# Designing a minibinder against a bacterial ComF family protein

The surface this binder covers lies mostly near the N-terminus of a bacterial ComF family protein. A loop and a helix there present a greasy strip rich in phenylalanine, with positively charged side chains nearby. The binder is a helical miniprotein of 94 residues.

Target sequence: MGFSFSRPFRWFLNLIFPPVCPICQAPFGGQGEDLIICPDCQKAIRPVRPPYCPCCGLPYPTGDGEGHLCGPCLKEKWYFEVHRTCALYEGALKEAIHRFKYGGVFPLVRVFGDLLQPPLQTLIEDYPVDVMVPVPLHIRRLRERGFNQALLLVRELSKRTGIPYEERALAKIKDTPVQIALKKRERRKNLKGAFQVKDQEAIKGKAVVLVDDVYTTGATVNECSRTLLEGGAGKVAILTVARAI

Starting binder: NDDDDDLSPEDKEKKEKIFIAKAKLMIAILEDLLKSMKEKGIAEDSKDLIIDAMEDQQHNASVEKSKLSGEESSKVYKKLDKLLKEIISFAENN

Co-folded model of the target and the binder:
Amino acid sequence: MGFSFSRPFRWFLNLIFPPVCPICQAPFGGQGEDLIICPDCQKAIRPVRPPYCPCCGLPYPTGDGEGHLCGPCLKEKWYFEVHRTCALYEGALKEAIHRFKYGGVFPLVRVFGDLLQPPLQTLIEDYPVDVMVPVPLHIRRLRERGFNQALLLVRELSKRTGIPYEERALAKIKDTPVQIALKKRERRKNLKGAFQVKDQEAIKGKAVVLVDDVYTTGATVNECSRTLLEGGAGKVAILTVARAI
Amino acid sequence: NDDDDDLSPEDKEKKEKIFIAKAKLMIAILEDLLKSMKEKGIAEDSKDLIIDAMEDQQHNASVEKSKLSGEESSKVYKKLDKLLKEIISFAENN
């Protein structure tokens, strides 16, 4: 007794809005409970593998075993202990991040969670994590975009792992648009003083993992790390979905 | 490979019009669906099927909308999304 919903009716709805991959737009039968992107796009996202830089995670194209420090990490003294990333910022992963960040395709957070969980688990083995912190957006950018993509990633990881997160412990207090033509040193100058710890008790003495979507030069996460350490954090590691190079 | 940024103005407008037409059709169908659910109640074996189908359509529509930036397509999409959420909530609670 009552309204009965039929399989033919469901199939009819799929004629209007058929299942398509958000990355390549190809139709696929991926309306199962865990398929968000088509198998071809899933295969096209290739996780970074050793060897890579033990500091910043820059993958090396050849070799086996342990990686060596890259040139920048030999010269630079980072405020963070280590950076790990899931894959290079290219191809299908770059498009997925674009759809997530600008297209509002929020179910992609599950794809990113799947990518992030293995490197996070490996990090935990050598670096006990007390709390996760998202790289903040300036309040003006947050109002324009409507969400912080790093916060969505942190929430997903917290749900999967039980590791707590602190949404508001770190804030961006300067609206610093990064110009694409700026050199690394100039970007570092623009970001100096851009962040502030708003809740020292949330991070005091703790091992913090700072989470963001894309790592490029490291300037943003390095300034965040400096700010967290000056605010009382015990140590900081960085976890990102993708690394640009 | 190809993205919508390389489309001619005519092709972009065509994609917008097609989306709007599809969304208006889906809204009409779903309004009738919701009315029937409220009048008759929901058969027990239909609750999960309804929720799954609405979540599928919510996802599929969001993917197509993500390529679009028009004001009318955004307005009709918000109406469609609200209706899909209402049906899901009703099925979950009844």

At the outset, the binder's helix 2 lies along the strip from target Phe17 to Phe3, and helix 3 runs beside it, adding polar contacts. Each candidate mutates the incumbent, meaning the best design so far. Every structure and binding outcome here is predicted by computation, not measured.

1. Is Ala43Lys + Glu55His favourable or unfavourable for binding? Strongly favourable, the prediction says. Binder loop residue 43 keeps its backbone hydrogen bond to target Phe3, and as lysine it also rests against Gly2, Phe3 and Ser4. On helix 3, Glu55 has no steady partner, whereas His55 meets target Phe106 and Pro107, plausibly a good setting for a ring. Binder Asp52 and Asp56 also pick up target Arg110. Neither mutation can claim the gain alone, and both pass into the new incumbent.

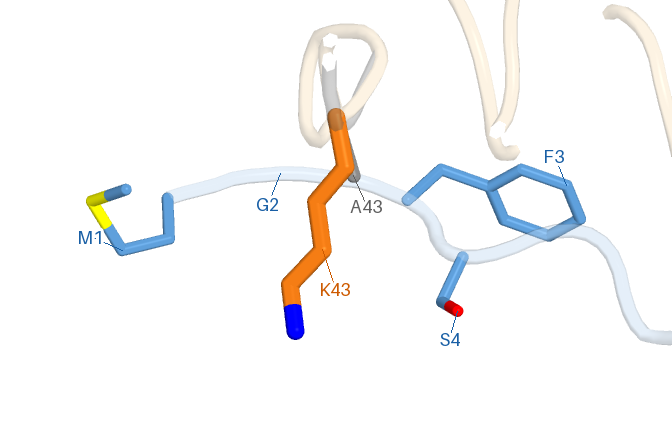
Ala43Lys beside target Gly2, Phe3 and Ser4, with the old binder overlaid on the new pose, the old side chain gray, the new one orange and target residues blue. Throughout, dashed lines are the polar contacts of just the one model drawn; the discussion ignores those that don't recur across predictions.

2. Does the Asp48Glu + Leu80Phe candidate retain less affinity than the incumbent? Yes, it is predicted to retain far less. Asp48 on binder helix 3 forms a salt bridge with target Lys159, but glutamate finds no lasting partner despite having the same charge. Binder Asp52 and His55 also lose contacts with target Arg110, Phe106 and Pro107. On helix 4, residue 80 touches target Phe17 either way. Helix 3 may have shifted, though either mutation could be responsible.

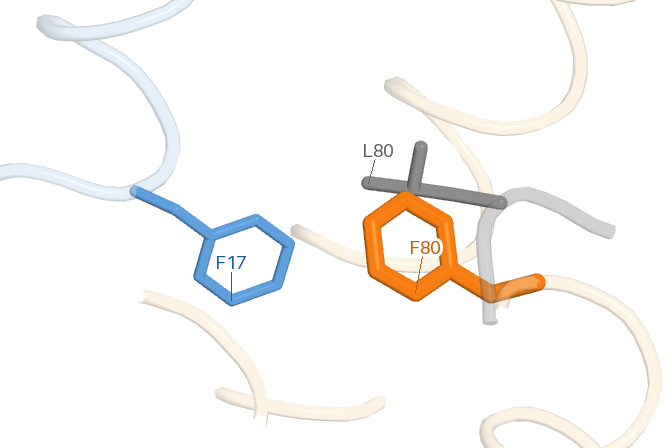
Leu80Phe next to target Phe17.

3. How would you describe the impact of Leu49Tyr + Ile50Trp on binding? Sharply negative, as modelled. Both helix 3 positions still touch target Phe5, and Trp50 keeps Phe3 while reaching Ser4 and Phe9. Meanwhile binder Leu33 loses target Phe5, and binder Met37 and Lys43 stop nestling against target Phe3. The larger rings seem to win their contacts by crowding out their neighbours, and the incumbent stays.

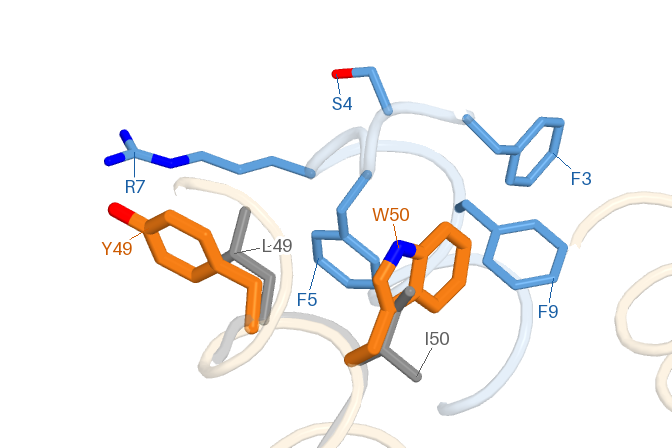
Leu49Tyr + Ile50Trp among target Phe3, Phe5 and Phe9, with the old binder overlaid on the new pose.

4. How does Lys22Glu + Glu64Met change binding? It severely erodes predicted binding, leaving no reliable placement for the binder. In the incumbent, Lys22 on helix 2 lies against target Ile16 and Phe17 and hydrogen-bonds to the Ile16 backbone, while Glu64 on helix 3 touches target Phe17. Glutamate cannot donate that hydrogen bond and would put negative charge near a backbone oxygen. That is a plausible cause, but Glu64Met may contribute.

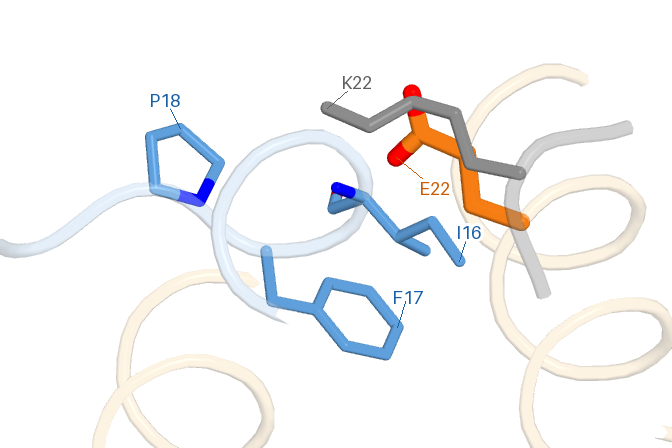
Lys22Glu beside target Ile16, Phe17 and Pro18.

5. Is Ile29Val + Asp52Asn + Gln58Met favourable or unfavourable? Strongly unfavourable for computed binding. On helix 2, valine preserves isoleucine's contacts with target Phe9 and Phe12. On helix 3, neutral Asn52 gives up the salt bridge to target Arg110 and only grazes Arg10, while Met58 loses glutamine's faint touch on target Phe106. Binder His55 comes away from its partners too. The missing charge is the likeliest explanation, although it is not tested alone.

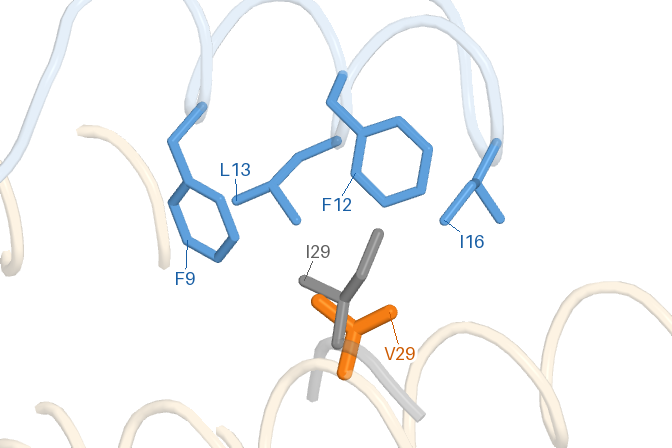
Ile29Val among target Phe9, Phe12, Leu13 and Ile16.

6. Does Lys40Arg + Asp48His leave less affinity than the incumbent has? Yes, much less is expected. Residue 40 on helix 2 touches target Phe3 as either lysine or arginine. His48, however, loses the salt bridge to target Lys159, and binder Asp52 and His55 shed contacts as in candidate 2. Two different replacements now accompany the same pattern, suggesting that Asp48 helps seat this part of helix 3.

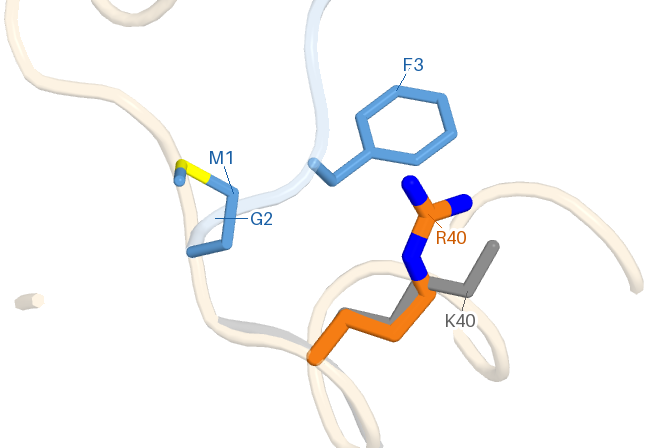
Lys40Arg near target Met1, Gly2 and Phe3, with the old binder overlaid on the new pose.

7. What is the impact of Leu25Arg + Lys40Thr + Val63Arg? Very negative, most likely: the prediction no longer settles on a convincing complex. In the incumbent, Leu25 on helix 2 covers target Ile16, Lys40 meets target Phe3, and Val63 on helix 3 sits against target Val20 and Gln25. The arginines would bring bulk and charge to largely nonpolar contacts, a probable mismatch, though the individual effects cannot be separated.

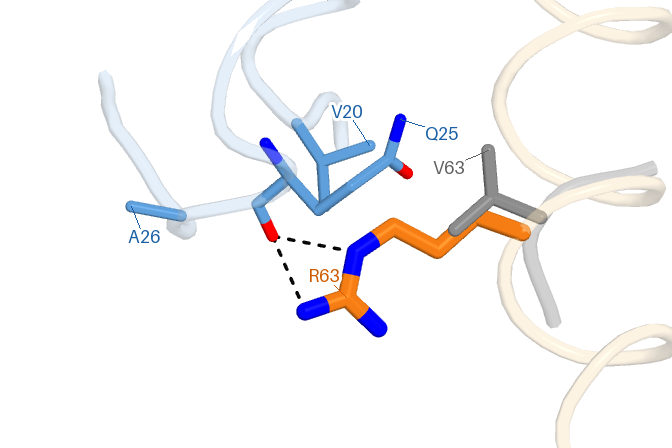
Val63Arg beside target Val20, Gln25 and Ala26.

8. What does Lys22Met + Ala23Leu + Leu33Met do to binding? It boosts predicted binding, and all three helix 2 mutations join the incumbent. Met22 gives up lysine's hydrogen bond but stays against target Ile16 and Phe17. Leu23 makes proper contact with target Phe17, which alanine only brushes, and Met33 keeps leucine's target partners Phe3, Phe5 and Phe9. Binder Leu30 gains target Leu13, while binder Glu64 and Leu80 ease away from target Phe17. A better hydrophobic fit along helix 2 may explain the group's gain.

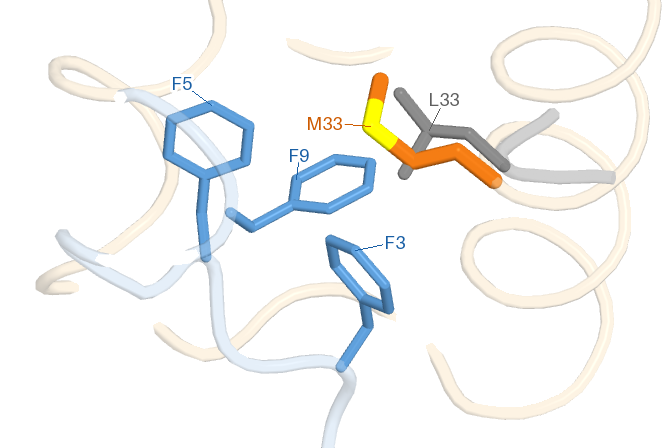
Leu33Met among target Phe3, Phe5 and Phe9.

9. Is Ser36Lys + Leu49Ala favourable or unfavourable for binding? Neither; it looks neutral in the prediction. Residue 36 on helix 2 still touches target Phe3, and residue 49 on helix 3 still reaches target Phe5 as alanine. Leucine's extra bulk appears dispensable in this setting, but with no gain, neither mutation is kept.

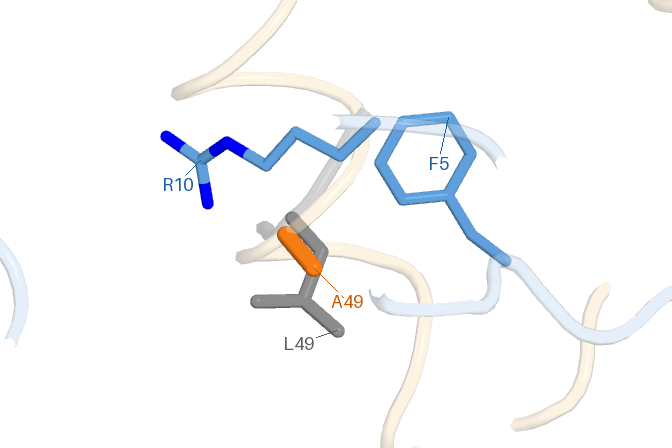
Leu49Ala beside target Phe5 and Arg10.

10. Does the Ile42Val + Leu49Ala candidate retain less affinity than the incumbent? No, its predicted affinity is about the same. Binder loop residue 42 only skims target Phe3 before and after, so trimming it probably costs little. Ala49 again holds the contact with target Phe5. The incumbent is unchanged.

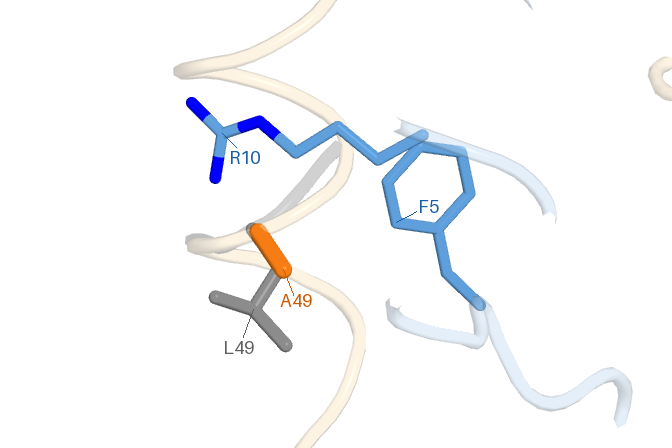
Leu49Ala with target Phe5 and Arg10.

11. How would you describe the impact of Leu25Asn + Asp52Leu + Met54Arg? Heavily negative for predicted binding, with no trustworthy bound arrangement. Asn25 puts a polar group where leucine covers target Ile16, and Leu52 cannot form aspartate's salt bridge with target Arg110. Met54 on helix 3 hardly reaches target Leu13, but arginine there would add charge near an already positive surface. Any of these could hurt.

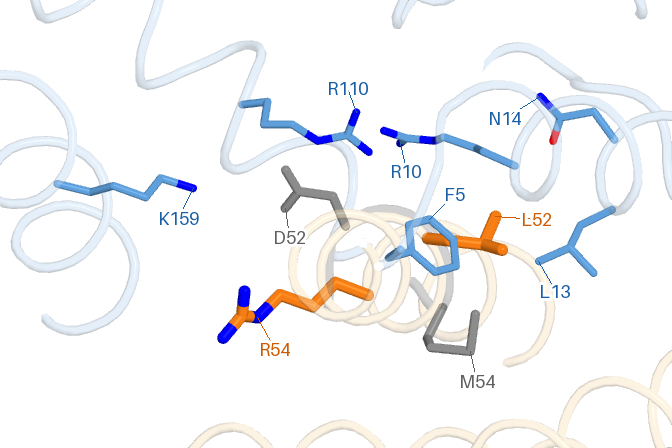
Asp52Leu + Met54Arg near target Arg10, Leu13 and Arg110, with the candidate overlaid on the incumbent's pose.

12. How does Leu23Ala + Ile29Val + Lys40Asp change binding? It leaves modelled binding much as it is, so the incumbent stays. Ala23 largely lets go of target Phe17, while binder Leu80 regains that ring, perhaps compensating. Val29 keeps target Phe9 and Phe12, and residue 40 touches target Gly2 with either charge. Tolerance of Val29 here suggests that candidate 5's trouble lies in its other mutations.

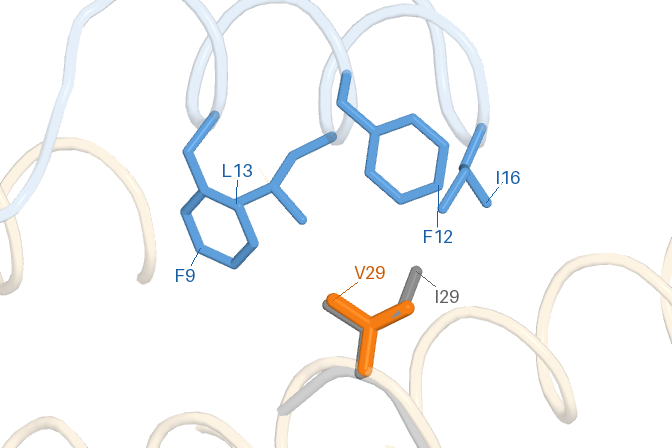
Ile29Val with target Phe9, Phe12, Leu13 and Ile16.

13. Is Met22Lys + Leu23Ala + Leu49Ala favourable or unfavourable? Strongly unfavourable for predicted binding. Lys22 recovers its hydrogen bond to the target Ile16 backbone, Ala23 only grazes target Phe17, and Ala49 still meets target Phe5. Further off, binder Leu30 loses target Leu13, and binder Asp52 loses its salt bridge to target Arg110. Both alanines are tolerated in other candidates, so suspicion falls on the loss of Met22, though the mutations may be costly only in combination.

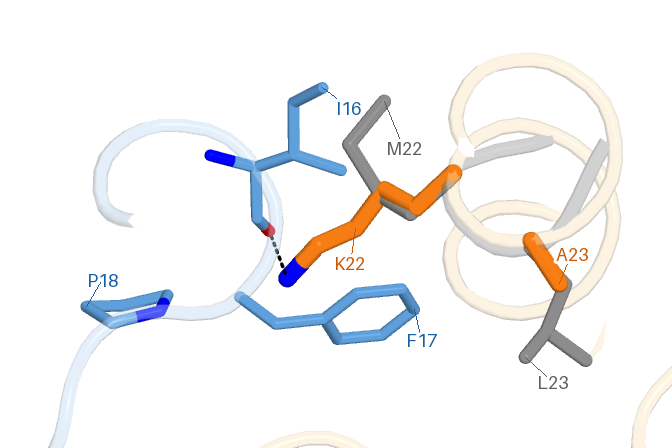
Met22Lys + Leu23Ala beside target Ile16, Phe17 and Pro18, with the old binder overlaid on the new pose.

14. Does Met33Gly + Ile42Thr + Leu49Ile leave less affinity than the incumbent has? Yes, far less is predicted, and the binder's position becomes uncertain. The incumbent's Met33 sits among target Phe3, Phe5 and Phe9. Glycine removes that side chain and tends to destabilise a helix, making it the leading suspect. The milder changes at binder positions 42 and 49, beside target Phe3 and Phe5 respectively, cannot be ruled out.

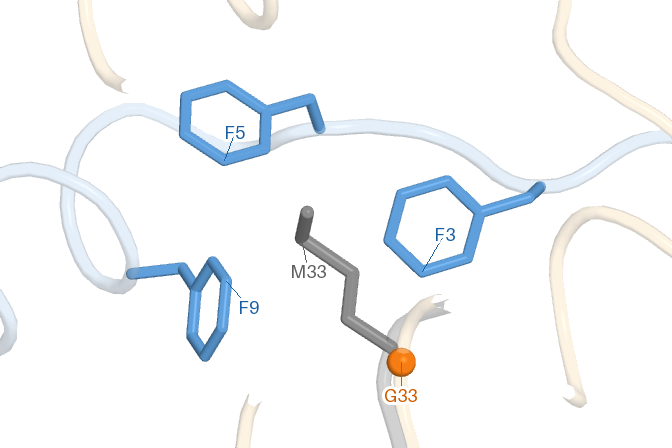
Met33Gly among target Phe3, Phe5 and Phe9, with the candidate overlaid on the incumbent's pose.

15. What is the impact of Leu25Val + Met37Tyr + Ile50Trp on binding? Decidedly negative in the prediction, which yields no dependable complex. Valine shortens the side chain covering target Ile16. Met37 on helix 2 and Ile50 on helix 3 both touch target Phe3 in the incumbent, and large rings may overfill that space. Trp50 also features in candidate 3's steep decline, though it is never tried alone.

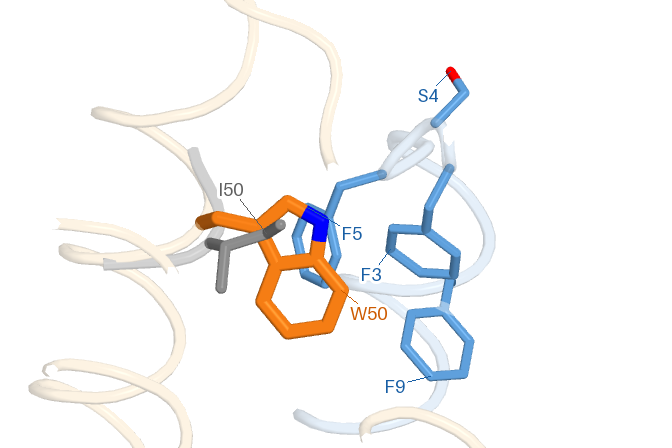
Ile50Trp near target Phe3, Phe5 and Phe9, with the candidate overlaid on the incumbent's pose.

16. What does Ala53Val + Asp56Glu + Leu80Lys do to binding? It greatly erodes expected binding, and no clear docking emerges. The incumbent's Ala53 fits against target Phe5 and Arg10, and its Asp56 forms salt bridges with target Arg10 and Arg110. Enlarging both helix 3 residues may spoil that geometry. Leu80 scarcely contacts target Phe17, so lysine there might instead disturb the binder's own fold. None of the three is kept.

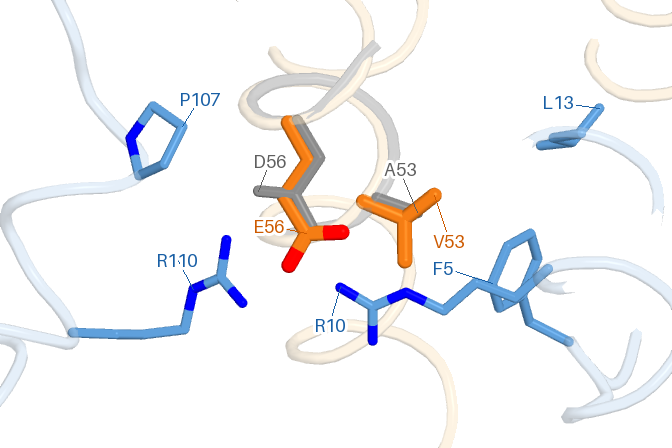
Ala53Val + Asp56Glu near target Phe5, Arg10 and Arg110, with the candidate overlaid on the incumbent's pose.

The best design overall is candidate 8, which is predicted to bind far better than the start. It carries Lys22Met + Ala23Leu + Leu33Met + Ala43Lys + Glu55His.

Final binder: NDDDDDLSPEDKEKKEKIFIAMLKLMIAILEDMLKSMKEKGIKEDSKDLIIDAMHDQQHNASVEKSKLSGEESSKVYKKLDKLLKEIISFAENN

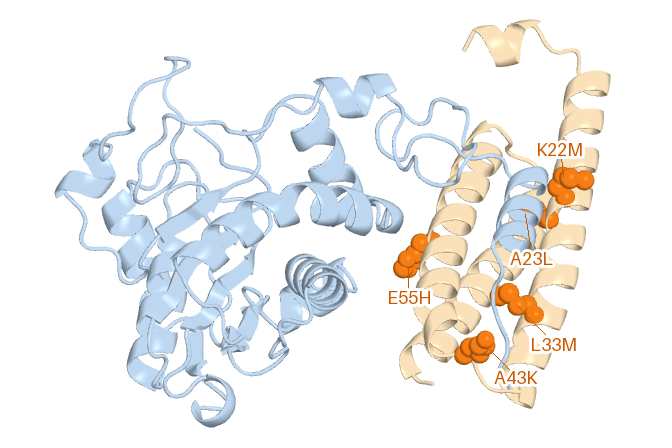
The final complex, with the target pale blue, the binder pale orange and side chains that differ from the start as orange spheres.

So what does this target want? The predictions favour a continuous nonpolar face on binder helix 2. Met22, Leu23, Leu25 and Met26 cover target Ile16 and Phe17, while Met33 and Met37, joined by Ile50 from helix 3, meet the cluster of target Phe3, Phe5 and Phe9. Medium-sized, nonaromatic side chains appear to suit these sites. In the binder's loop, Gly41 and Lys43 hold target Phe3 through backbone hydrogen bonds.

On helix 3, the predictions favour short acidic side chains: Asp48 by target Lys159, Asp52 by target Arg110, and Asp56 between target Arg10 and Arg110. Binder His55 rests on target Phe106 and Pro107. Binder Gln57, His59 and Asn60 hydrogen-bond to the target backbone, although no candidate tests them. Binder positions 29, 36, 40, 42 and 49 look more forgiving, at least of some substitutions.

Because mutations always come in groups, the warnings are inferences. The predictions lean against polar or charged residues facing target Ile16, large rings crowded around target Phe3 and Phe5, glycine at binder position 33, and replacing those helix 3 aspartates, even with glutamate.